Scientist: This site on a bacterial 14.7 kDa ribonuclease H-like protein mixes greasy side chains with charged ones, across helices and strands. How does a nanobody cover the first kind while accommodating the second?

The target sequence is: MTLTIHIDGAARGNPGPAAFAAVFLQDGQLLLEEKQFVGKTTNNVAEYLALLHALRRAAQMGARRLHIFSDSELLVRQMTGVYQVRDPKLRQLYEQAQELVRQFEEVRLTHVPRKQNRQADKLCNQALDEAERLGLTDHHPS

The starting nanobody, numbered sequentially, is: EVQLVESGGGLVQAGGSLRLSCVASGILLADSLGAWYRQPPGNERDWVATILVRLTLYADSVKGRFTVSRDNAKNTLYLQMNSLEPEDTATYYCWDGFDQIWGQGTLVTVSS

Folding the sequences together gives this model.
């Protein structure tokens, strides 16, 4: 089974309310769309959480080969070895992602411009809008 | 049937500790996204903590006092709550991101 996956992560603030999204396709056909509020964190952490989630979900779906698209140049360059990962929290996520990648026969990670990642971006913003509307964000007054 | 069941709530004095458990049945928690939320009396549900794989995130109000963890062998999500304050009084809910389901909640009351 080969899956095409579009991921996105976003935070509203640095740090701020954050979410991720993943869109799963097989042979151009939509299989699954997911969005998830994750709490308070940074944009780069949210991008890595999107990747970790996509890898775990793909394994659960029985996929062996993945092509993952991300509009985060930092994520793609770090995961492909072009950039070193110096931030301790991102390094933890990077190492966990690499561990999961080894469980597949093949994983390709490709950077795309945001306009070629619109559905994942839309889902991510929907998760953030819903979390705000439902009051699921961190409560500051206490 | 698919269920998440929280337990471990109760009445505790300020400064005390409690450990909440969330046992899943009918599903596997595995390394999915797990979270704890709480709903103070008369208020909306607030995010408390998130765990995905080995990463943990905490709301500012509980950072340093609460610890989220998971035991995949026991299919259980935990929340260790230390240095409890009256403002921590709430019904605590667990959440599983793969199946997008809530538990039924467990009440924690912290008295002064």
């Amino acid at each position: 089974m080969t899956l095409t996956i579009h991921i996105d992560g976003a935070a509203r603030g640095n740090p701020g309310p954050a979410a991720f999204a993943a869109v799963f396709l097989q042979d151009g056909q939509l299989l699954l769309e997911e969005k998830q509020f994750v709490g308070k964190t940074t944009n780069n952490v949210a991008e890595y959480l999107a990747l970790l989630h996509a890898l775990r979900r793909a394994a659960q779906m029985g996929a062996r080969r993945l092509h993952i698209f991300s509009d985060s140049e930092l994520l793609v360059r770090q995961m492909t070895g072009v950039y070193q990962v110096r931030d301790p929290k991102l390094r933890q996520l990077y190492e966990q992602a690499q561990e999961l990648v080894r469980q597949f026969e093949e994983v390709r990670l490709t950077h795309v411009p945001r306009k070629q990642n619109r559905q994942a971006d839309k889902l991510c913003n929907q998760a953030l809008d819903e979390a705000e509307r439902l009051g699921l964000t961190d409560h500051h007054p206490s | 049937e698919v269920q998440l069941v929280e337990s471990g709530g109760g009445l505790v004095q300020a400064g005390g500790s409690l450990r909440l458990s969330c046992v899943a049945s009918g599903i596997l928690l595995a390394d999915s996204l797990g979270a704890w939320y709480r709903q103070p009396p008369g208020n909306e549900r607030d995010w408390v903590a998130t765990i995905l794989v080995r990463l943990t995130l905490y709301a500012d109000s509980v950072k340093g006092r609460f610890t989220v963890s998971r035991d995949n062998a026991k299919n259980t999500l935990y929340l260790q709550m230390n240095s409890l304050e009256p403002e921590d009084t709430a019904t605590y809910y667990c959440w599983d991101g793969f199946d997008q389901i809530w538990g039924q909640g467990t009440l924690v009351t912290v008295s002064s």

Colleague: The structures here are computed, and every verdict rests on predictions rather than measured affinities.

Scientist: The first trial is F98M, in the binder's CDR3. What happens?

Colleague: It is predicted to bind worse, so the start remains the current lead. Phe98 lies against the target's helical His53, Arg56, Arg57 and Gln60. Methionine keeps only the arginines, suggesting that a flat ring covers this surface better.

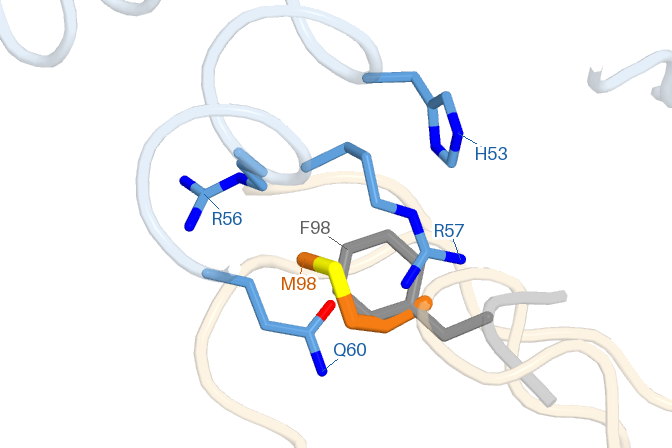
F98M beside target His53, Arg56, Arg57 and Gln60, with the old side chain gray, the new one orange and target residues blue. Here and below, any dashes link polar atoms that lie close in one sampled model; the text follows the consensus of the predictions, so the two can differ.

Scientist: And G97L, next door?

Colleague: It is a better predicted binder and becomes the current lead. Glycine only grazes target Gln36, whereas leucine reaches Phe20, Gln36 and His53, probably filling space between the strands and the helix.

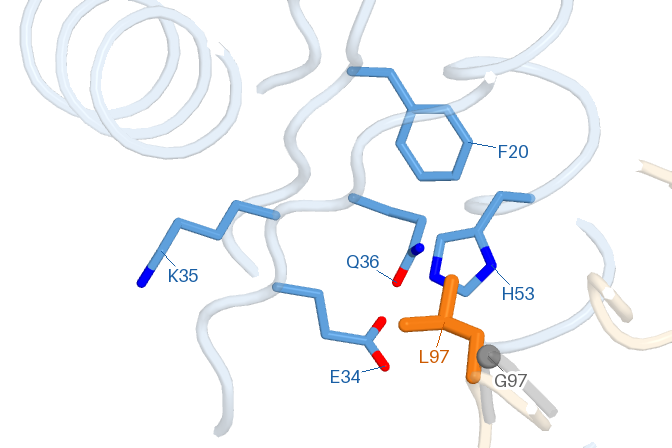
G97L with target Phe20, Glu34, Lys35, Gln36 and His53.

Scientist: What about L33Y in CDR1, together with F98Y?

Colleague: The pair underperforms badly in silico. Leu33 normally touches target Phe20 and Gln36, and Phe98 the helix. The variant has no reliable modelled placement, so neither tyrosine can be singled out.

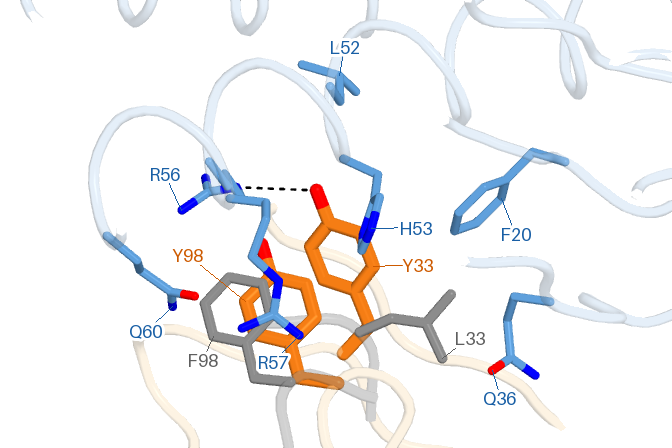
L33Y and F98Y with target Phe20, Gln36, Leu52, His53, Arg56, Arg57 and Gln60.

Scientist: How does F98Q fare?

Colleague: It is predicted to bind more weakly. Glutamine hydrogen-bonds to target Gln60, but one polar link apparently cannot replace the ring's broad contact.

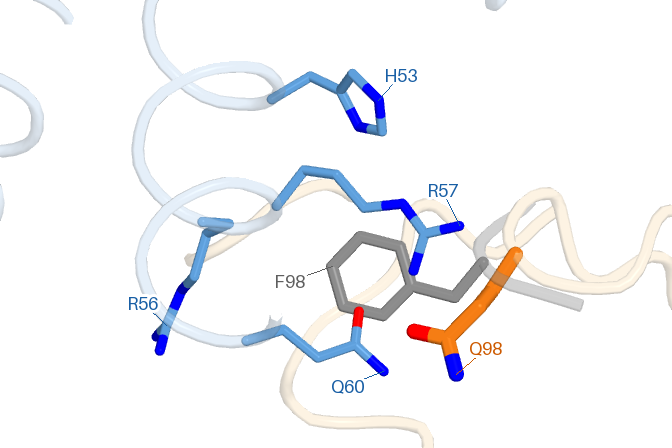
F98Q with target His53, Arg56, Arg57 and Gln60.

Scientist: And F98M again, now with Leu97 present?

Colleague: This is a much poorer predicted binder. Methionine keeps target Arg57 and Gln60 but leaves His53 and Arg56, and the binder's Arg54 loses hold of target Gln96. In both backgrounds, the flexible chain covers less than the ring.

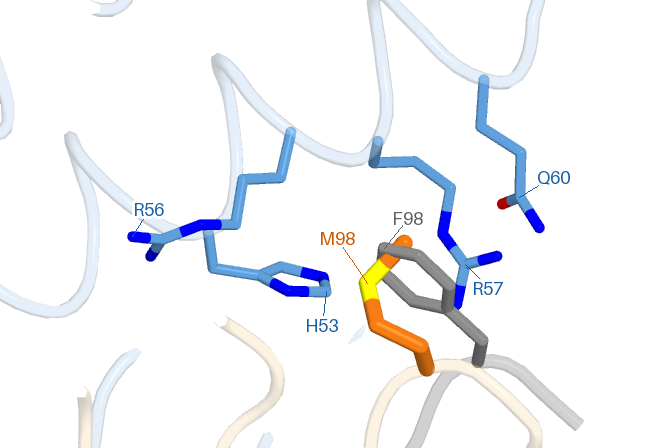
F98M with target His53, Arg56, Arg57 and Gln60.

Scientist: What if R54S, in CDR2, accompanies F98Y?

Colleague: That design is predicted to bind far worse. Serine hydrogen-bonds to target Gln96 but gives up arginine's salt bridge to Glu99. Tyrosine hydrogen-bonds to target Gln60 but loses His53 and Arg56. Either replacement could be responsible.

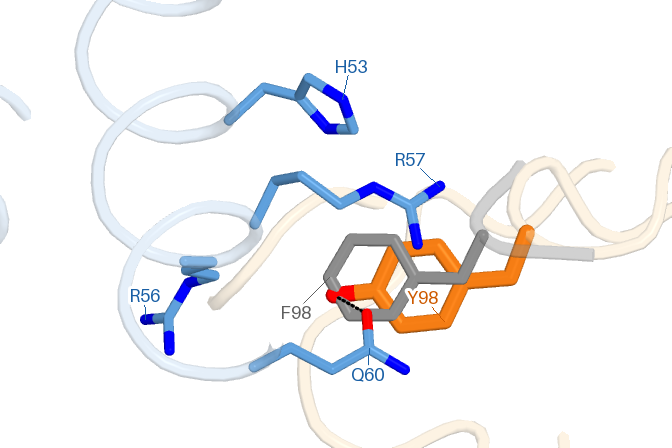
F98Y with target His53, Arg56, Arg57 and Gln60.

Scientist: What does L52I do in CDR2?

Colleague: It is predicted to bind much more weakly. The binder's Leu52 meets target Leu49 and His53; isoleucine keeps only Leu49, and binder Leu33 loses its contacts too. Branching nearer the backbone may disturb the surrounding fit.

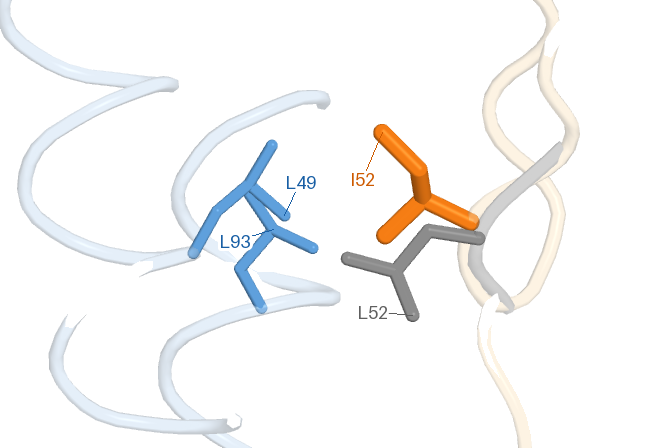
L52I with target Leu49 and Leu93, the old binder overlaid on the new pose.

Scientist: The next trial combines L57F in CDR2 with L97G.

Colleague: In silico, it underperforms by a wide margin. Leu57 rests against target Val38 and Thr41, and restoring glycine removes the side chain that reached Phe20, Gln36 and His53. No dependable arrangement emerges, leaving phenylalanine's own effect unclear.

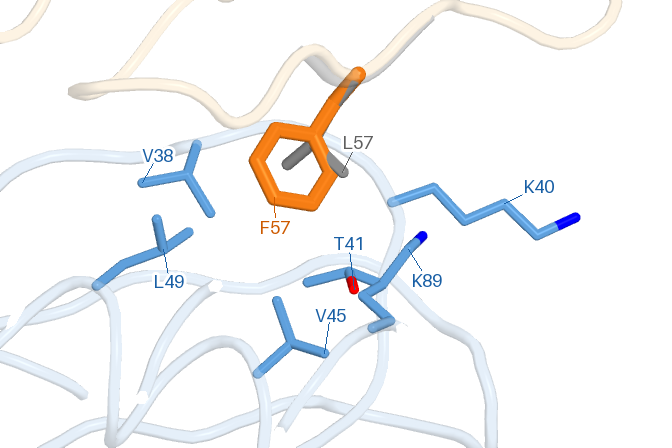
L57F with target Val38, Lys40, Thr41, Val45, Leu49 and Lys89, the variant overlaid on the earlier pose.

Scientist: And D31L, in CDR1, with L52H?

Colleague: Together they give a far poorer predicted binder. Leu31 leans on target Arg56, which aspartate only brushed, but has no charge to complement it. Histidine trades target His53 for target Leu52, putting a polar ring against two leucines. Both are plausible costs.

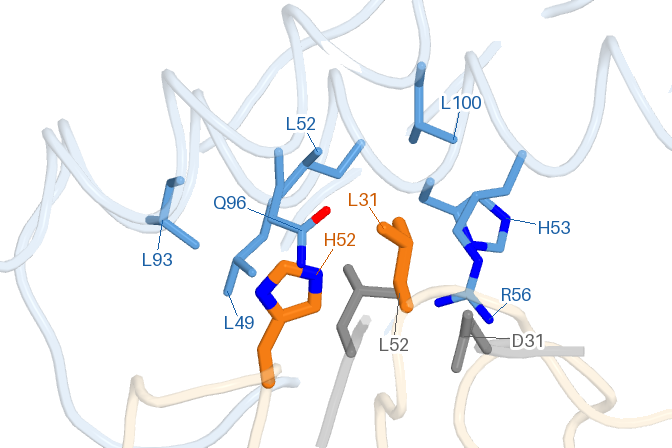
D31L and L52H with target Leu49, Leu52, His53, Arg56, Leu93, Gln96 and Leu100.

Scientist: What about D31E alone?

Colleague: It is predicted to bind much worse. Both acids make only glancing contact with target Arg56, so the contacts do not explain the drop.

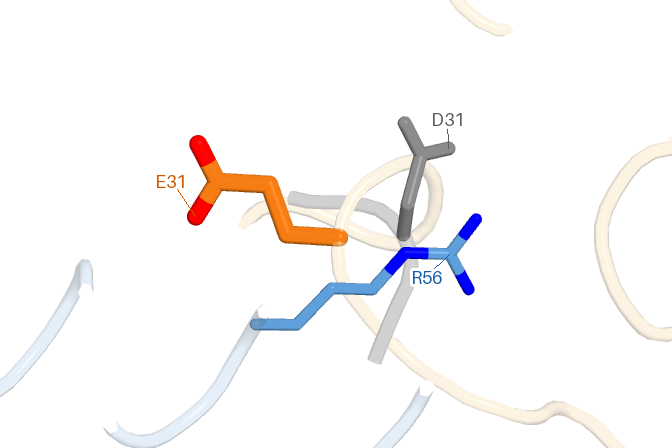
D31E with target Arg56.

Scientist: How does L33W do?

Colleague: It underperforms heavily in silico. Tryptophan keeps target Phe20 and trades Gln36 for Leu49, Leu52, His53 and Arg56. However, the binder's Trp47, Leu52 and Arg54 each lose a contact, so the bulky ring may displace its neighbours.

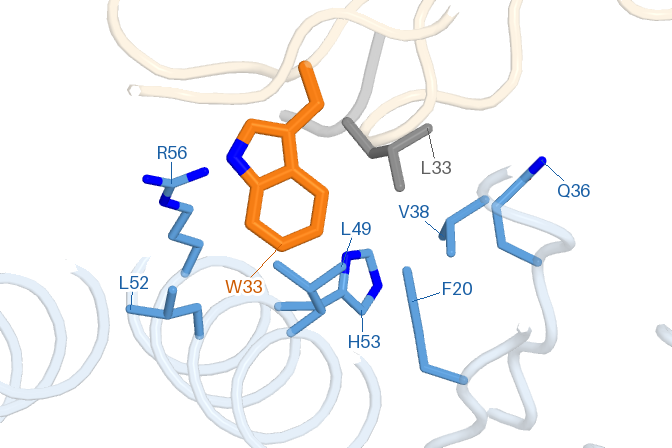
L33W with target Phe20, Gln36, Val38, Leu49, Leu52, His53 and Arg56.

Scientist: And L33A, with W95F in CDR3?

Colleague: This pair is predicted to bind far more weakly. Alanine makes no lasting target contact, while phenylalanine still touches target Gln36 but cannot supply tryptophan's hydrogen bond. The binder also shifts position, and the two effects cannot be separated.

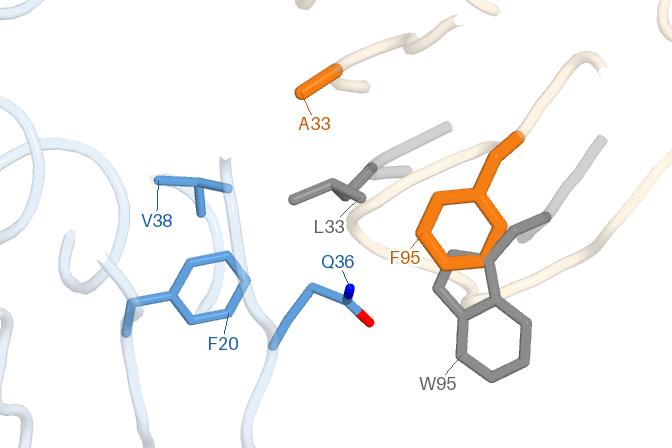
L33A and W95F with target Phe20, Gln36 and Val38.

Scientist: What happens with L57R?

Colleague: It is a much poorer predicted binder, with no trustworthy docked structure. Leucine's place against target Val38 and Thr41 may not suit a long, charged side chain, especially with Lys40 nearby.

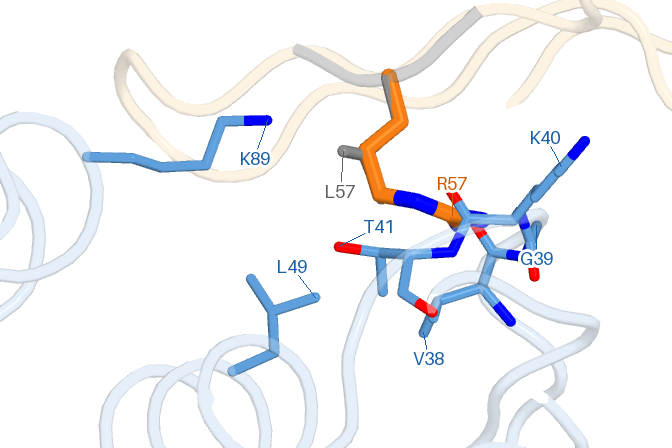
L57R with target Val38, Gly39, Lys40, Thr41, Leu49 and Lys89, the variant overlaid on the earlier pose.

Scientist: And L57I at the same position?

Colleague: It is predicted to bind far worse. Isoleucine retains target Thr41 but loses Val38, and binder Leu52 parts from target His53. Shape seems to matter here as well as hydrophobicity.

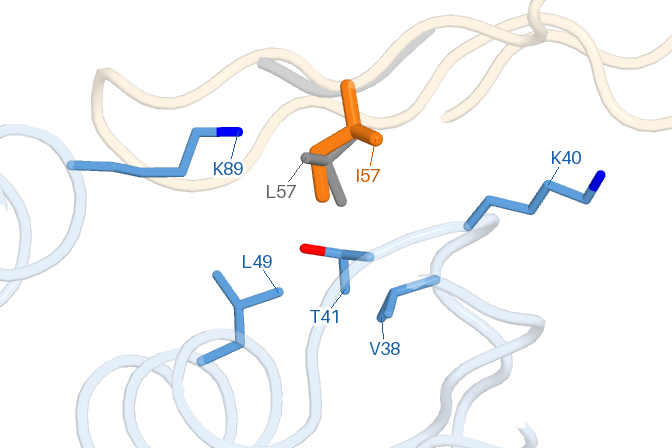
L57I with target Val38, Lys40, Thr41, Leu49 and Lys89.

Scientist: What does V53E do in CDR2?

Colleague: It is predicted to bind more tightly and takes over as the current lead, keeping Leu97. Valine touches target Arg56 and Gln96. Glutamate leaves Gln96, lies along target Leu52 and Arg56, and forms a salt bridge with that arginine. The charge pairing probably explains the gain.

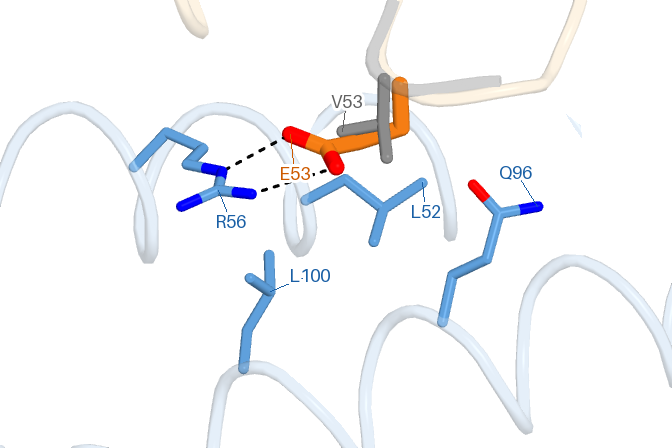
V53E with target Leu52, Arg56, Gln96 and Leu100.

Scientist: And L28I in CDR1, with L55F in CDR2?

Colleague: The pair outperforms the current lead in silico, and both are kept. Neither residue at position 28 engages the target steadily. Phe55 retains leucine's contacts with target Leu49 and Leu93 and adds Val45, Lys89 and Gln92, while binder Glu53 now reaches target Leu100. The ring's wider coverage is the likelier cause, though no trial isolates it.

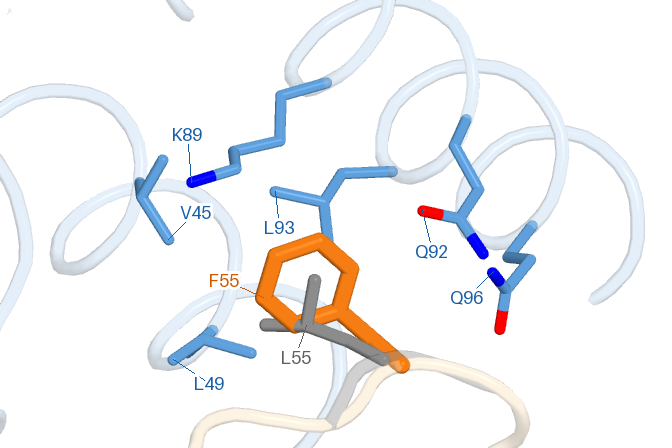
L55F with target Val45, Leu49, Lys89, Gln92, Leu93 and Gln96.

Scientist: Which design is best overall?

Colleague: That last one, carrying L28I, V53E, L55F and G97L. It is predicted to bind far better than the start, with a confidently modelled interface.

Its sequence is: EVQLVESGGGLVQAGGSLRLSCVASGIILADSLGAWYRQPPGNERDWVATILERFTLYADSVKGRFTVSRDNAKNTLYLQMNSLEPEDTATYYCWDLFDQIWGQGTLVTVSS

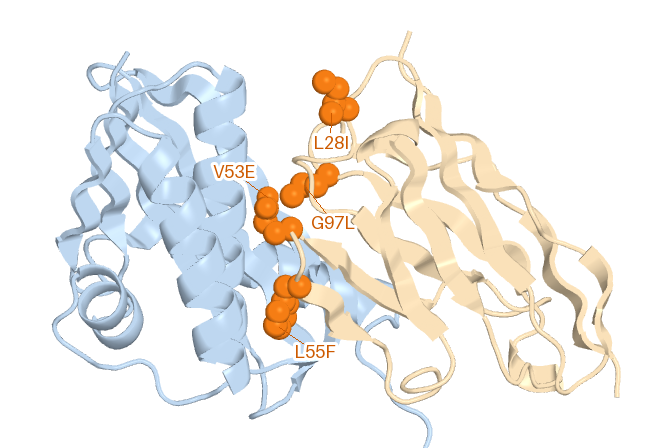
The final complex, with the target pale blue, the binder pale orange and side chains that differ from the start as orange spheres.

Scientist: So what does this target want from a binder?

Colleague: The predictions favor closely fitted hydrophobic side chains with complementary charges around them. On the target's strands, that means binder Leu33 and Leu97 at Phe20 and Gln36, Leu57 at Val38 and Thr41, and framework Trp47 along Phe37 to Lys40. Hydrogen bonds run from binder Trp95 to target Gln36, and from binder Thr50 to the backbone of target Val38.

On the helices, they favor binder Leu52 against target Leu49 and His53, Phe98 across His53 to Gln60, and probably Phe55 over Val45, Leu49 and Leu93. The binder's Glu53 and Asp31 pair with target Arg56, its Arg54 with Glu99, and its Asp60 with Lys40.

They argue against swapping the binder's ring at 98 for a flexible or polar chain, and against tryptophan at 33 or arginine at 57. Even conservative replacements, namely isoleucine at 52 or 57 and glutamate at 31, carry large predicted costs.